# A nanobody against a CdiI immunity protein

The target is a CdiI immunity protein domain-containing protein from Gammaproteobacteria: MTEMKLKYPESEVDFDVSPAYFIGGFDVYDREETLEVHLNTFDPNNEDEFKKIFEECFFNTRKIDALTVDHKVELVRVLKSALDKSDYDFNKILLDDHDECFYMPSEWNIVDPRCFFENIYSLINKRWK

The starting binder is a nanobody: QVQLVESGGGLVQAGGSLRLSCAASGRTFFGLPMGWFRQAPGKEREFVAVVRWFEGITDYAHSVKGRFTISRDNAKNTVYLQMNSLKPEDTAVYYCAVTAGYGGNYRALYWGQGTQVTVSS

Predicted starting complex, target first:
Amino acid sequence: MTEMKLKYPESEVDFDVSPAYFIGGFDVYDREETLEVHLNTFDPNNEDEFKKIFEECFFNTRKIDALTVDHKVELVRVLKSALDKSDYDFNKILLDDHDECFYMPSEWNIVDPRCFFENIYSLINKRWK
Amino acid sequence: QVQLVESGGGLVQAGGSLRLSCAASGRTFFGLPMGWFRQAPGKEREFVAVVRWFEGITDYAHSVKGRFTISRDNAKNTVYLQMNSLKPEDTAVYYCAVTAGYGGNYRALYWGQGTQVTVSS
């Protein structure tokens, strides 16, 4: 029996994701005068402000609207698995990556990277329950 | 613009108990751990205890395990340190802190003013 692997919606690409999946909407590469200006007005360490911007840049997107229940279950599992590892390096995920052209908003001072992803875990569980 | 105000310090005999409180006010902190550090005369400030918002996870310095209990009341933005079986070695200024870190490697981001705890023989 061939085991079916979960694929991206409308794609043949395996849905092999990491906690980095949750922050793609914050990537300001080639959007410094638009997205970055907007995102820099939010404090990611503030609950109400982060909830608003995470809704805008993650939950309320066509990419997330296309996800099935199985995709959402997998995303929750992947993030929880990382959070359960005491040595998982959440700071590395947030660093600028010049090779992949990934940049977080310049004024975002995420004071505790692990806490940042703990907060995301709380939000996705509330939203997708 | 966060303010941390400690209370509950004082003089107590060895074997006694004290309960420290720390009220946080000002700008909210989404999910950051809070804890206690202490500084004895002539010594560096050292970690005592922390409580995380996430799943209520706590961590303690080895020297206080089993004697001290940290807890949090999120509705009051207040963290508590119940200190039992106090020893003269526990004499210090106790500082409330908002922290970052995990797994026993906590650093303070914001400090309170401190409250004196003195344990007499």

Residues are numbered sequentially along each chain, without an antibody numbering scheme. All structures and changes in binding described here are computed rather than measured.

The site is largely helical, with loops supplying the target's N45, N46, V111 and D112. At the start, the binder's CDR1 lies against target residues including E47, F50 and N119. CDR2 meets K80, L83, E118 and Y121, while CDR3 lies along V111, D112 and R114.

## R52M and G101S

The first design pairs R52M in CDR2 with G101S in CDR3, and predicted binding worsens sharply. The binder's R52 forms a salt bridge with the target's E118, and G101 makes a backbone hydrogen bond to D112. The variant has no reliable pose. Methionine cannot replace the charge, and serine restricts a flexible backbone, so either mutation could be responsible.

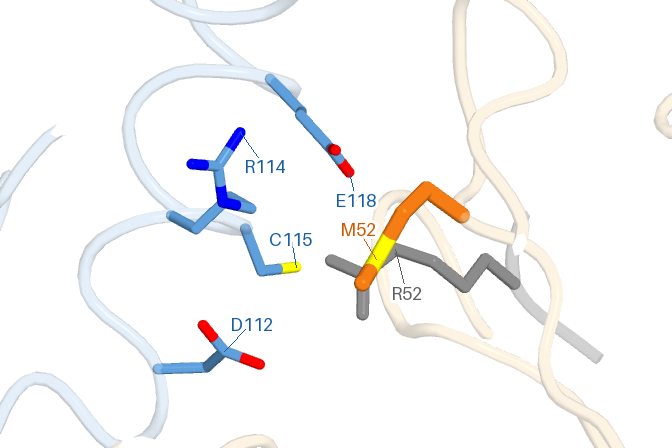
R52M near the target's D112, R114, C115 and E118, with the old side chain gray, the new one orange and target residues blue. Only one of the repeated predictions is pictured each time, with dashes for its possible hydrogen bonds; the text follows the consensus of the predictions, so the two can differ.

## F30I

The F30I variant is predicted to bind far worse than the starting design. F30, in CDR1, rests against the target's E47, F50 and N119, with backbone hydrogen bonds to N45 and N119. With isoleucine, no convincing complex emerges. A short, branched side chain probably cannot cover the same surface as a flat ring.

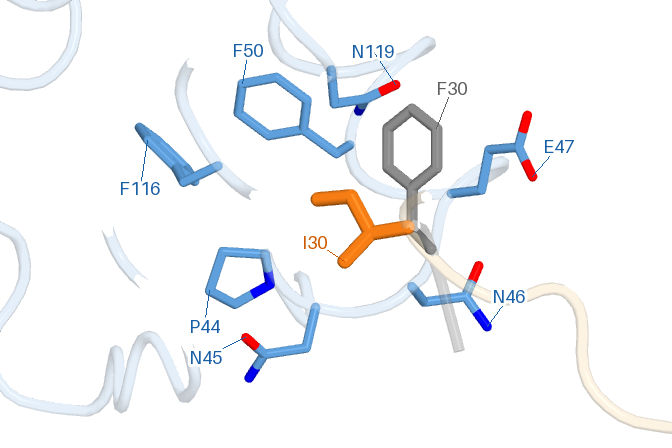
F30I among the target's N45, E47, F50 and N119.

## R27I

For R27I, the computed verdict is a gain. The binder's R27, in CDR1, lies against the target's D43 and forms a salt bridge with it. Isoleucine makes no lasting contact, but neighbouring T28 gains a hydrogen bond between its backbone and that of the target's E47. Releasing the salt bridge may let the loop settle better. R27I is carried forward.

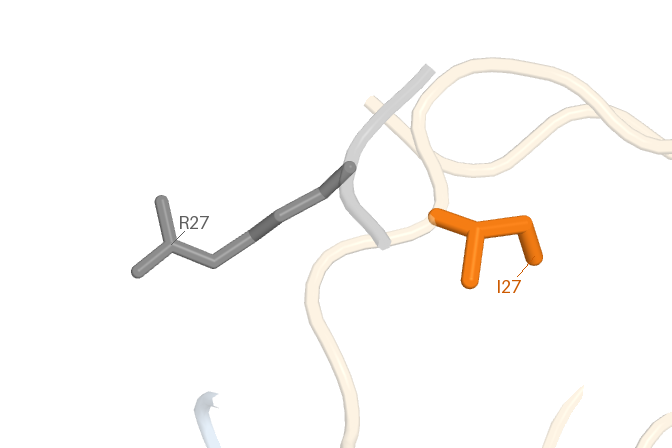
R27I, with the old binder laid onto the new pose and no target residue close enough to draw.

## R52K

Against the best design so far, R52K is predicted to bind much worse. Lysine keeps the positive charge that pairs with the target's E118, yet the binder finds no dependable pose. Charge alone seems insufficient: arginine's longer reach and broad, hydrogen-bonding guanidinium group probably matter.

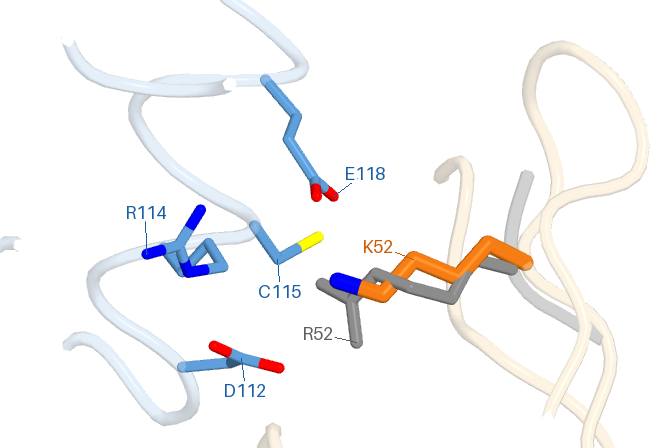
R52K laid onto the earlier pose, near the target's D112, R114, C115 and E118.

## F54L

Computationally, the binder carrying F54L compares very unfavorably with the best design so far. The F54 ring, in CDR2, nestles among the target's K80, L83, E118 and Y121. The leucine variant cannot be placed with confidence, which suggests that this patch needs a ring's size and shape as well as hydrophobicity.

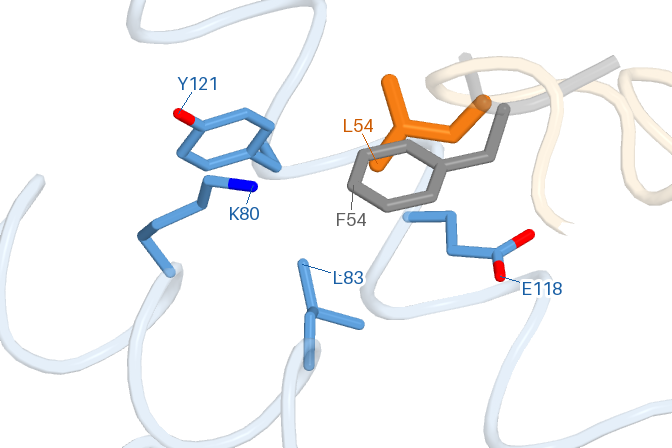
F54L beside the target's K80, L83, E118 and Y121.

## F54Y and G101Y

Together, F54Y and G101Y are predicted to make a tighter binder. Y54 keeps the packing against the target's L83, E118 and Y121, gives up K80, and adds a hydrogen bond to D84, whose carboxylate suits a hydroxyl. Y101 preserves the backbone bond to D112.

Nearby, the binder's E55 no longer sits close to the like-charged D84. In CDR3, A100 gains contact with the target's V111, and Y102 moves from S86 and R114 to P113. The benefit cannot be assigned to either mutation alone, and both are kept.

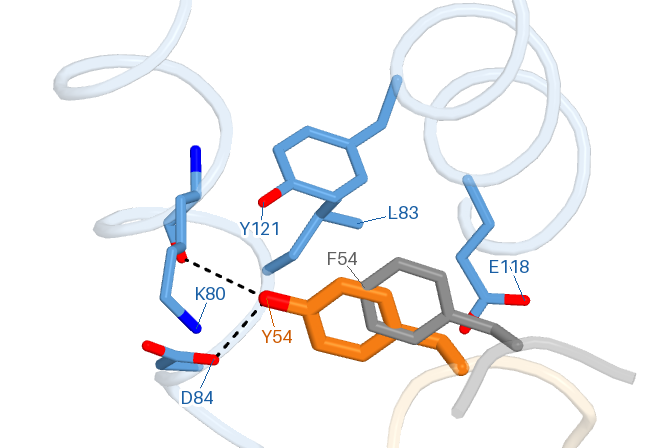
F54Y with the target's K80, L83, D84, E118 and Y121.

## F30Q and Y54S

With F30Q and Y54S, predicted binding falls steeply. In the best design so far, F30 lies against the target's E47, N119 and L123, while Y54 covers L83, E118 and Y121 and bonds to D84. Polar side chains replace both rings and no credible pose remains, probably because so much packing is removed at once.

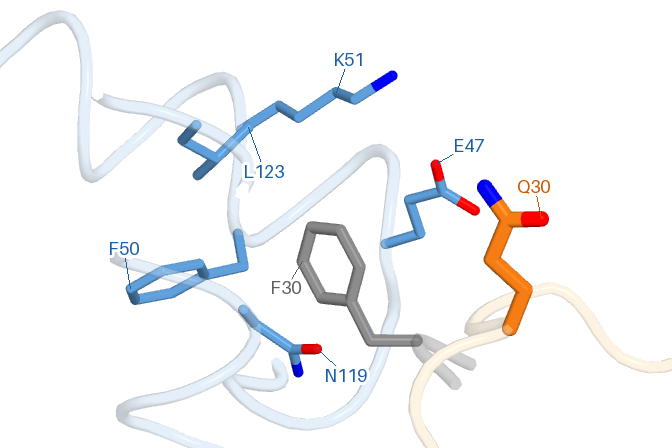
F30Q laid onto the earlier pose, near the target's E47, F50, K51, N119 and L123.

## L32Y and Y101G

The variant with L32Y and Y101G binds far worse in the prediction. The binder's L32, in CDR1, touches the target's C115, and Y101 bonds through its backbone to D112. The new complex is too uncertain to interpret. Tyrosine may be too bulky at 32, or glycine may loosen CDR3.

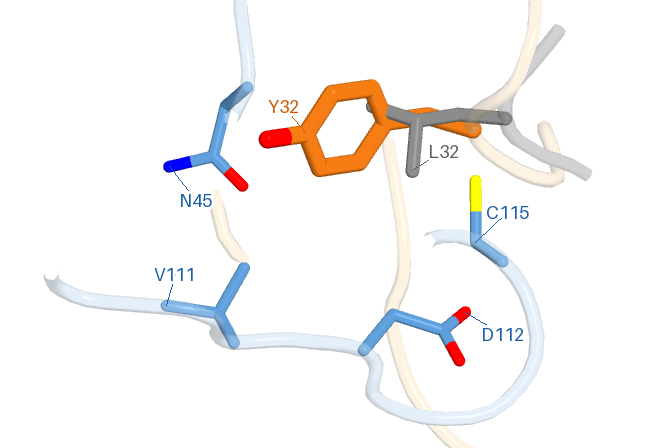
L32Y near the target's N45, V111, D112 and C115.

## Y54N

The computed verdict on Y54N is a large loss. Asparagine holds none of tyrosine's contacts with the target's L83, D84, E118 and Y121. Elsewhere, the binder's E55 loses its salt bridge with K80, W53 leaves S122, and F30 leaves L123. L32 gains contact with D112, but R52 comes close to the like-charged R114. The ring at 54 appears to position much of the interface.

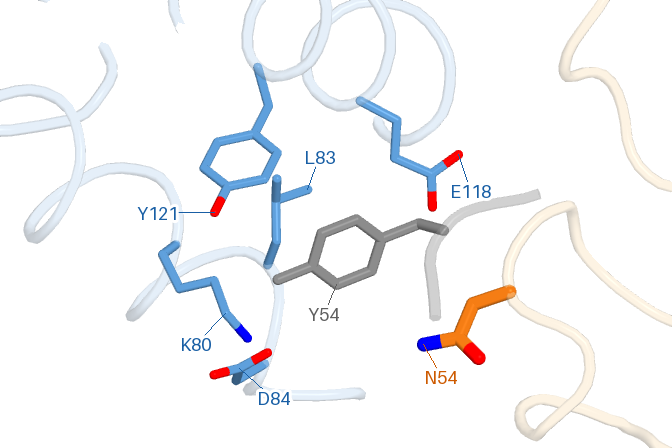
Y54N beside the target's K80, L83, D84, E118 and Y121.

## T28E and Y54M

Compared with the best design so far, T28E with Y54M is expected to bind much worse. Methionine still contacts the target's L83, E118 and Y121 but lacks the hydrogen bond to D84. E28 loses threonine's backbone bond and only grazes the target's E47, whose negative charge may repel it. Either loss could account for the result.

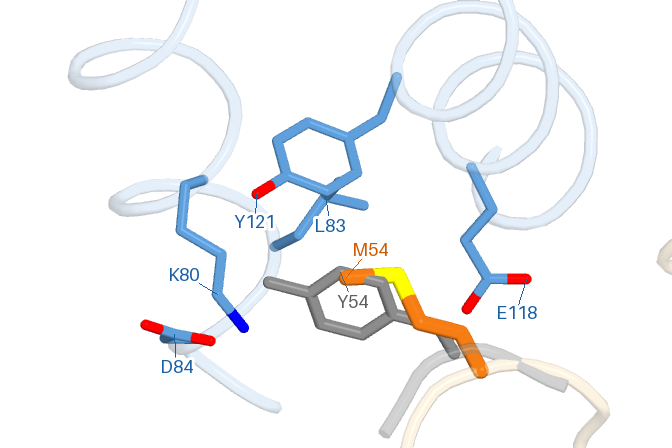
Y54M beside the target's K80, L83, D84, E118 and Y121.

## L109V

Computationally, the binder carrying L109V compares favorably with the best design so far. L109, in CDR3, only brushes the target's V111, and valine makes no persistent contact. The binder's L32, however, now packs against V111. The smaller side chain may make room for this, so the benefit is probably indirect. L109V is carried forward.

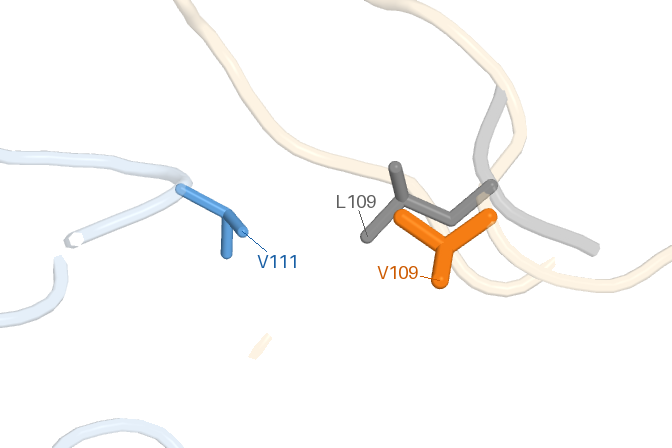
L109V and the target's V111.

## T28E and Y54W

T28E with Y54W is predicted to make a much looser binder. Tryptophan covers the target's K80, L83, E118 and Y121 without bonding to D84, and the binder's E55 again approaches that like charge. E28 loses the backbone bond to E47, while F30 loses its bond to N45 and its packing on K51 and L123. Because T28E is also present, the larger ring cannot be judged on its own.

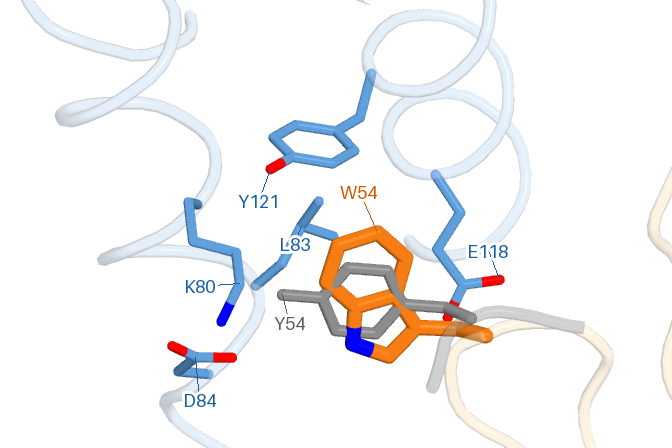
Y54W beside the target's K80, L83, D84, E118 and Y121.

## A100S and Y101G

When A100S and Y101G are combined, predicted binding worsens greatly. Serine trades alanine's packing on the target's V111 for a hydrogen bond to D112, and G101 retains its backbone bond there. The binder's R52 loses a salt bridge with D112, F30 leaves K51, and Y102 returns from P113 to S86 and R114. The new hydrogen bond seems a poor exchange for this rearrangement, whichever mutation drives it.

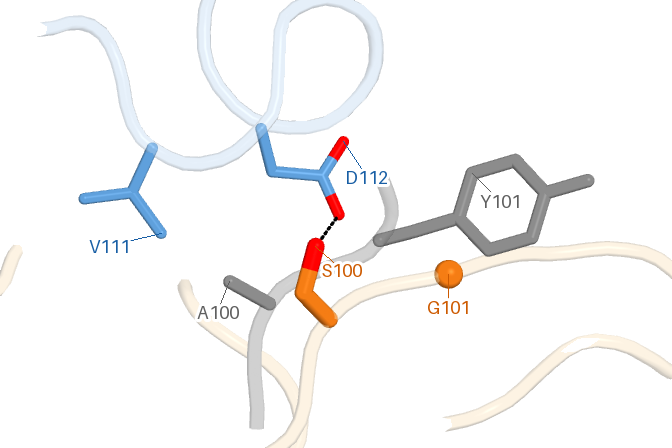
A100S and Y101G near the target's V111 and D112.

## F30Q

The single F30Q variant is predicted to bind the target far worse. F30 in the best design so far packs against the target's E47, F50, K51, N119 and L123, with backbone bonds to N45 and N119. Glutamine merely skims E47, and the binder's T28 loses its bond there too. The ring probably holds this stretch of CDR1 where its backbone can pair with the target.

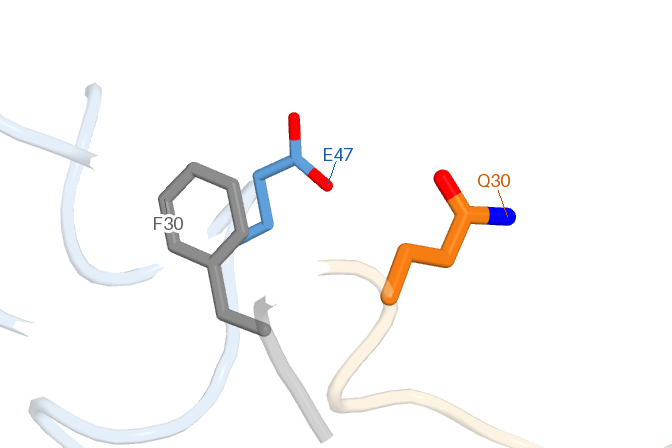
F30Q and the target's E47, with the old binder laid onto the new pose.

## F30T and Y101M

For F30T with Y101M, the predicted verdict is a heavy loss. No trustworthy pose shows what becomes of F30's contacts or Y101's backbone bond to the target's D112. Small, branched threonine is a plausible cause, given the result with isoleucine at 30, but methionine's share is unknown.

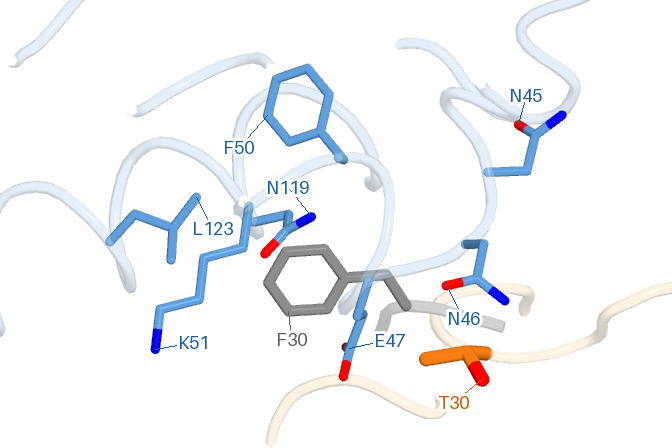
F30T near the target's N45, E47, F50, K51, N119 and L123.

## F30Y and G31A

Relative to the best design so far, F30Y with G31A is modelled to bind worse. Y30 keeps the backbone bond to the target's N45 and adds a hydrogen bond to the backbone of P44. It still touches E47 and N119, but exchanges F50, K51 and L123 for N45, C115 and F116, and loses the backbone bond to N119.

The binder's G31 lightly touches C115 and N119, whereas alanine grazes only C115. Either the added hydroxyl or the added methyl could be redirecting the ring.

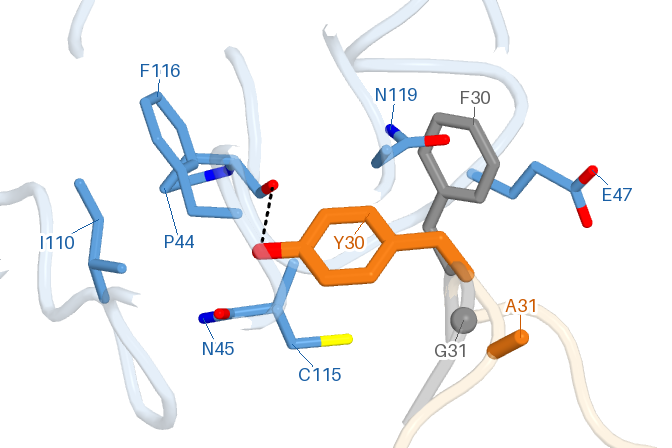
F30Y and G31A near the target's P44, N45, E47, C115, F116 and N119.

## F29D

Computationally, the binder carrying F29D fares far worse than the best design so far. F29, in CDR1, has only glancing contact with the target's N45 and E47. Aspartate still brushes N45, and F30 loses K51. These small changes hardly explain so large a drop, though F29 may support the loop's shape, or the target's E47 may repel the new charge.

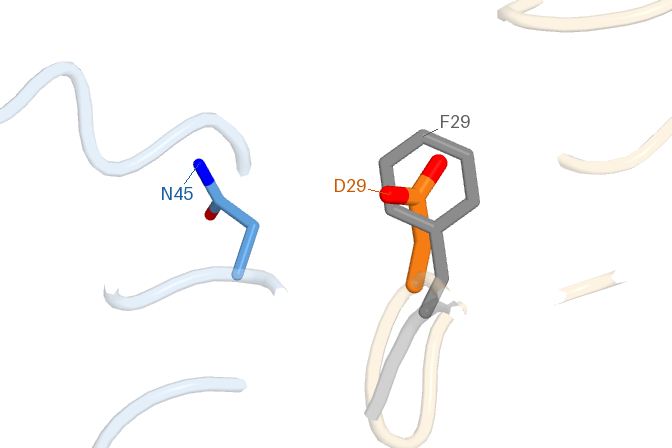
F29D and the target's N45.

## F30L

F30L is predicted to make the binder looser. Leucine keeps only the packing on the target's E47, losing the ring's other contacts and the backbone bonds to N45 and N119. The binder's F29 gains contact with N46, but L32 leaves V111. The loss is milder than with glutamine, suggesting that an aliphatic side chain can partly stand in for the ring, although isoleucine did not in the starting design.

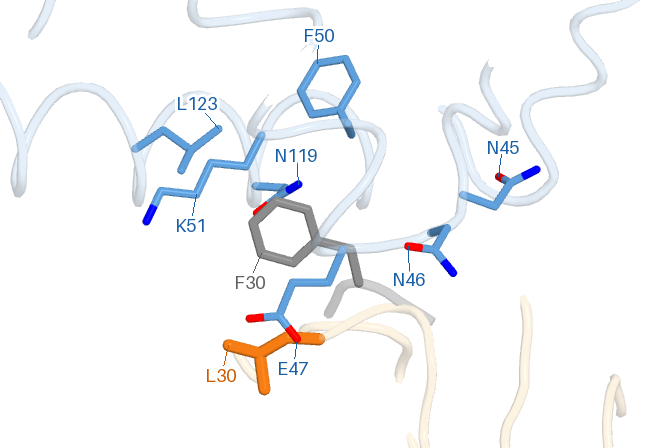
F30L near the target's N45, E47, F50, K51, N119 and L123.

## The final design and what the target favors

The best design overall carries R27I, F54Y, G101Y and L109V: QVQLVESGGGLVQAGGSLRLSCAASGITFFGLPMGWFRQAPGKEREFVAVVRWYEGITDYAHSVKGRFTISRDNAKNTVYLQMNSLKPEDTAVYYCAVTAYYGGNYRAVYWGQGTQVTVSS

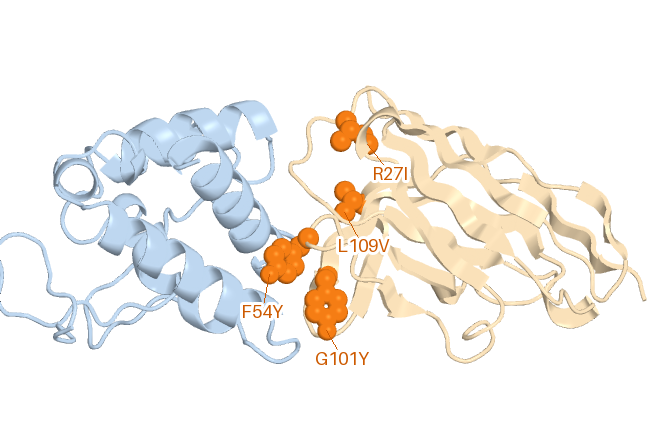
The final complex, with the target pale blue, the binder pale orange and side chains that differ from the start as orange spheres.

This design is predicted to bind far better than the start, with a confidently modelled interface centred on the binder's positions 30, 52 and 54. The predictions favor phenylalanine at 30, against the target's E47, F50, K51, N119 and L123, with CDR1 backbone bonds to N45 and E47. At 52 they favor arginine, bridging to D112 and E118. At 54 they favor a ring against L83, E118 and Y121; the best design uses tyrosine, which also reaches D84, beside the salt bridge from the binder's E55 to K80.

Around this core, the favored arrangement has the binder's L32 and A100 against V111, the Y101 backbone bonded to D112, and Y102 on P113. The peripheral positions 27 and 109 do better in the predictions with isoleucine and valine, even though neither steadily touches the target.

The predictions argue against non-aromatic residues at 30 or 54, lysine at 52 and aspartate at 29. Glutamate at 28, tyrosine at 32 and a return to glycine at 101 are also suspect, though each appears only alongside another mutation.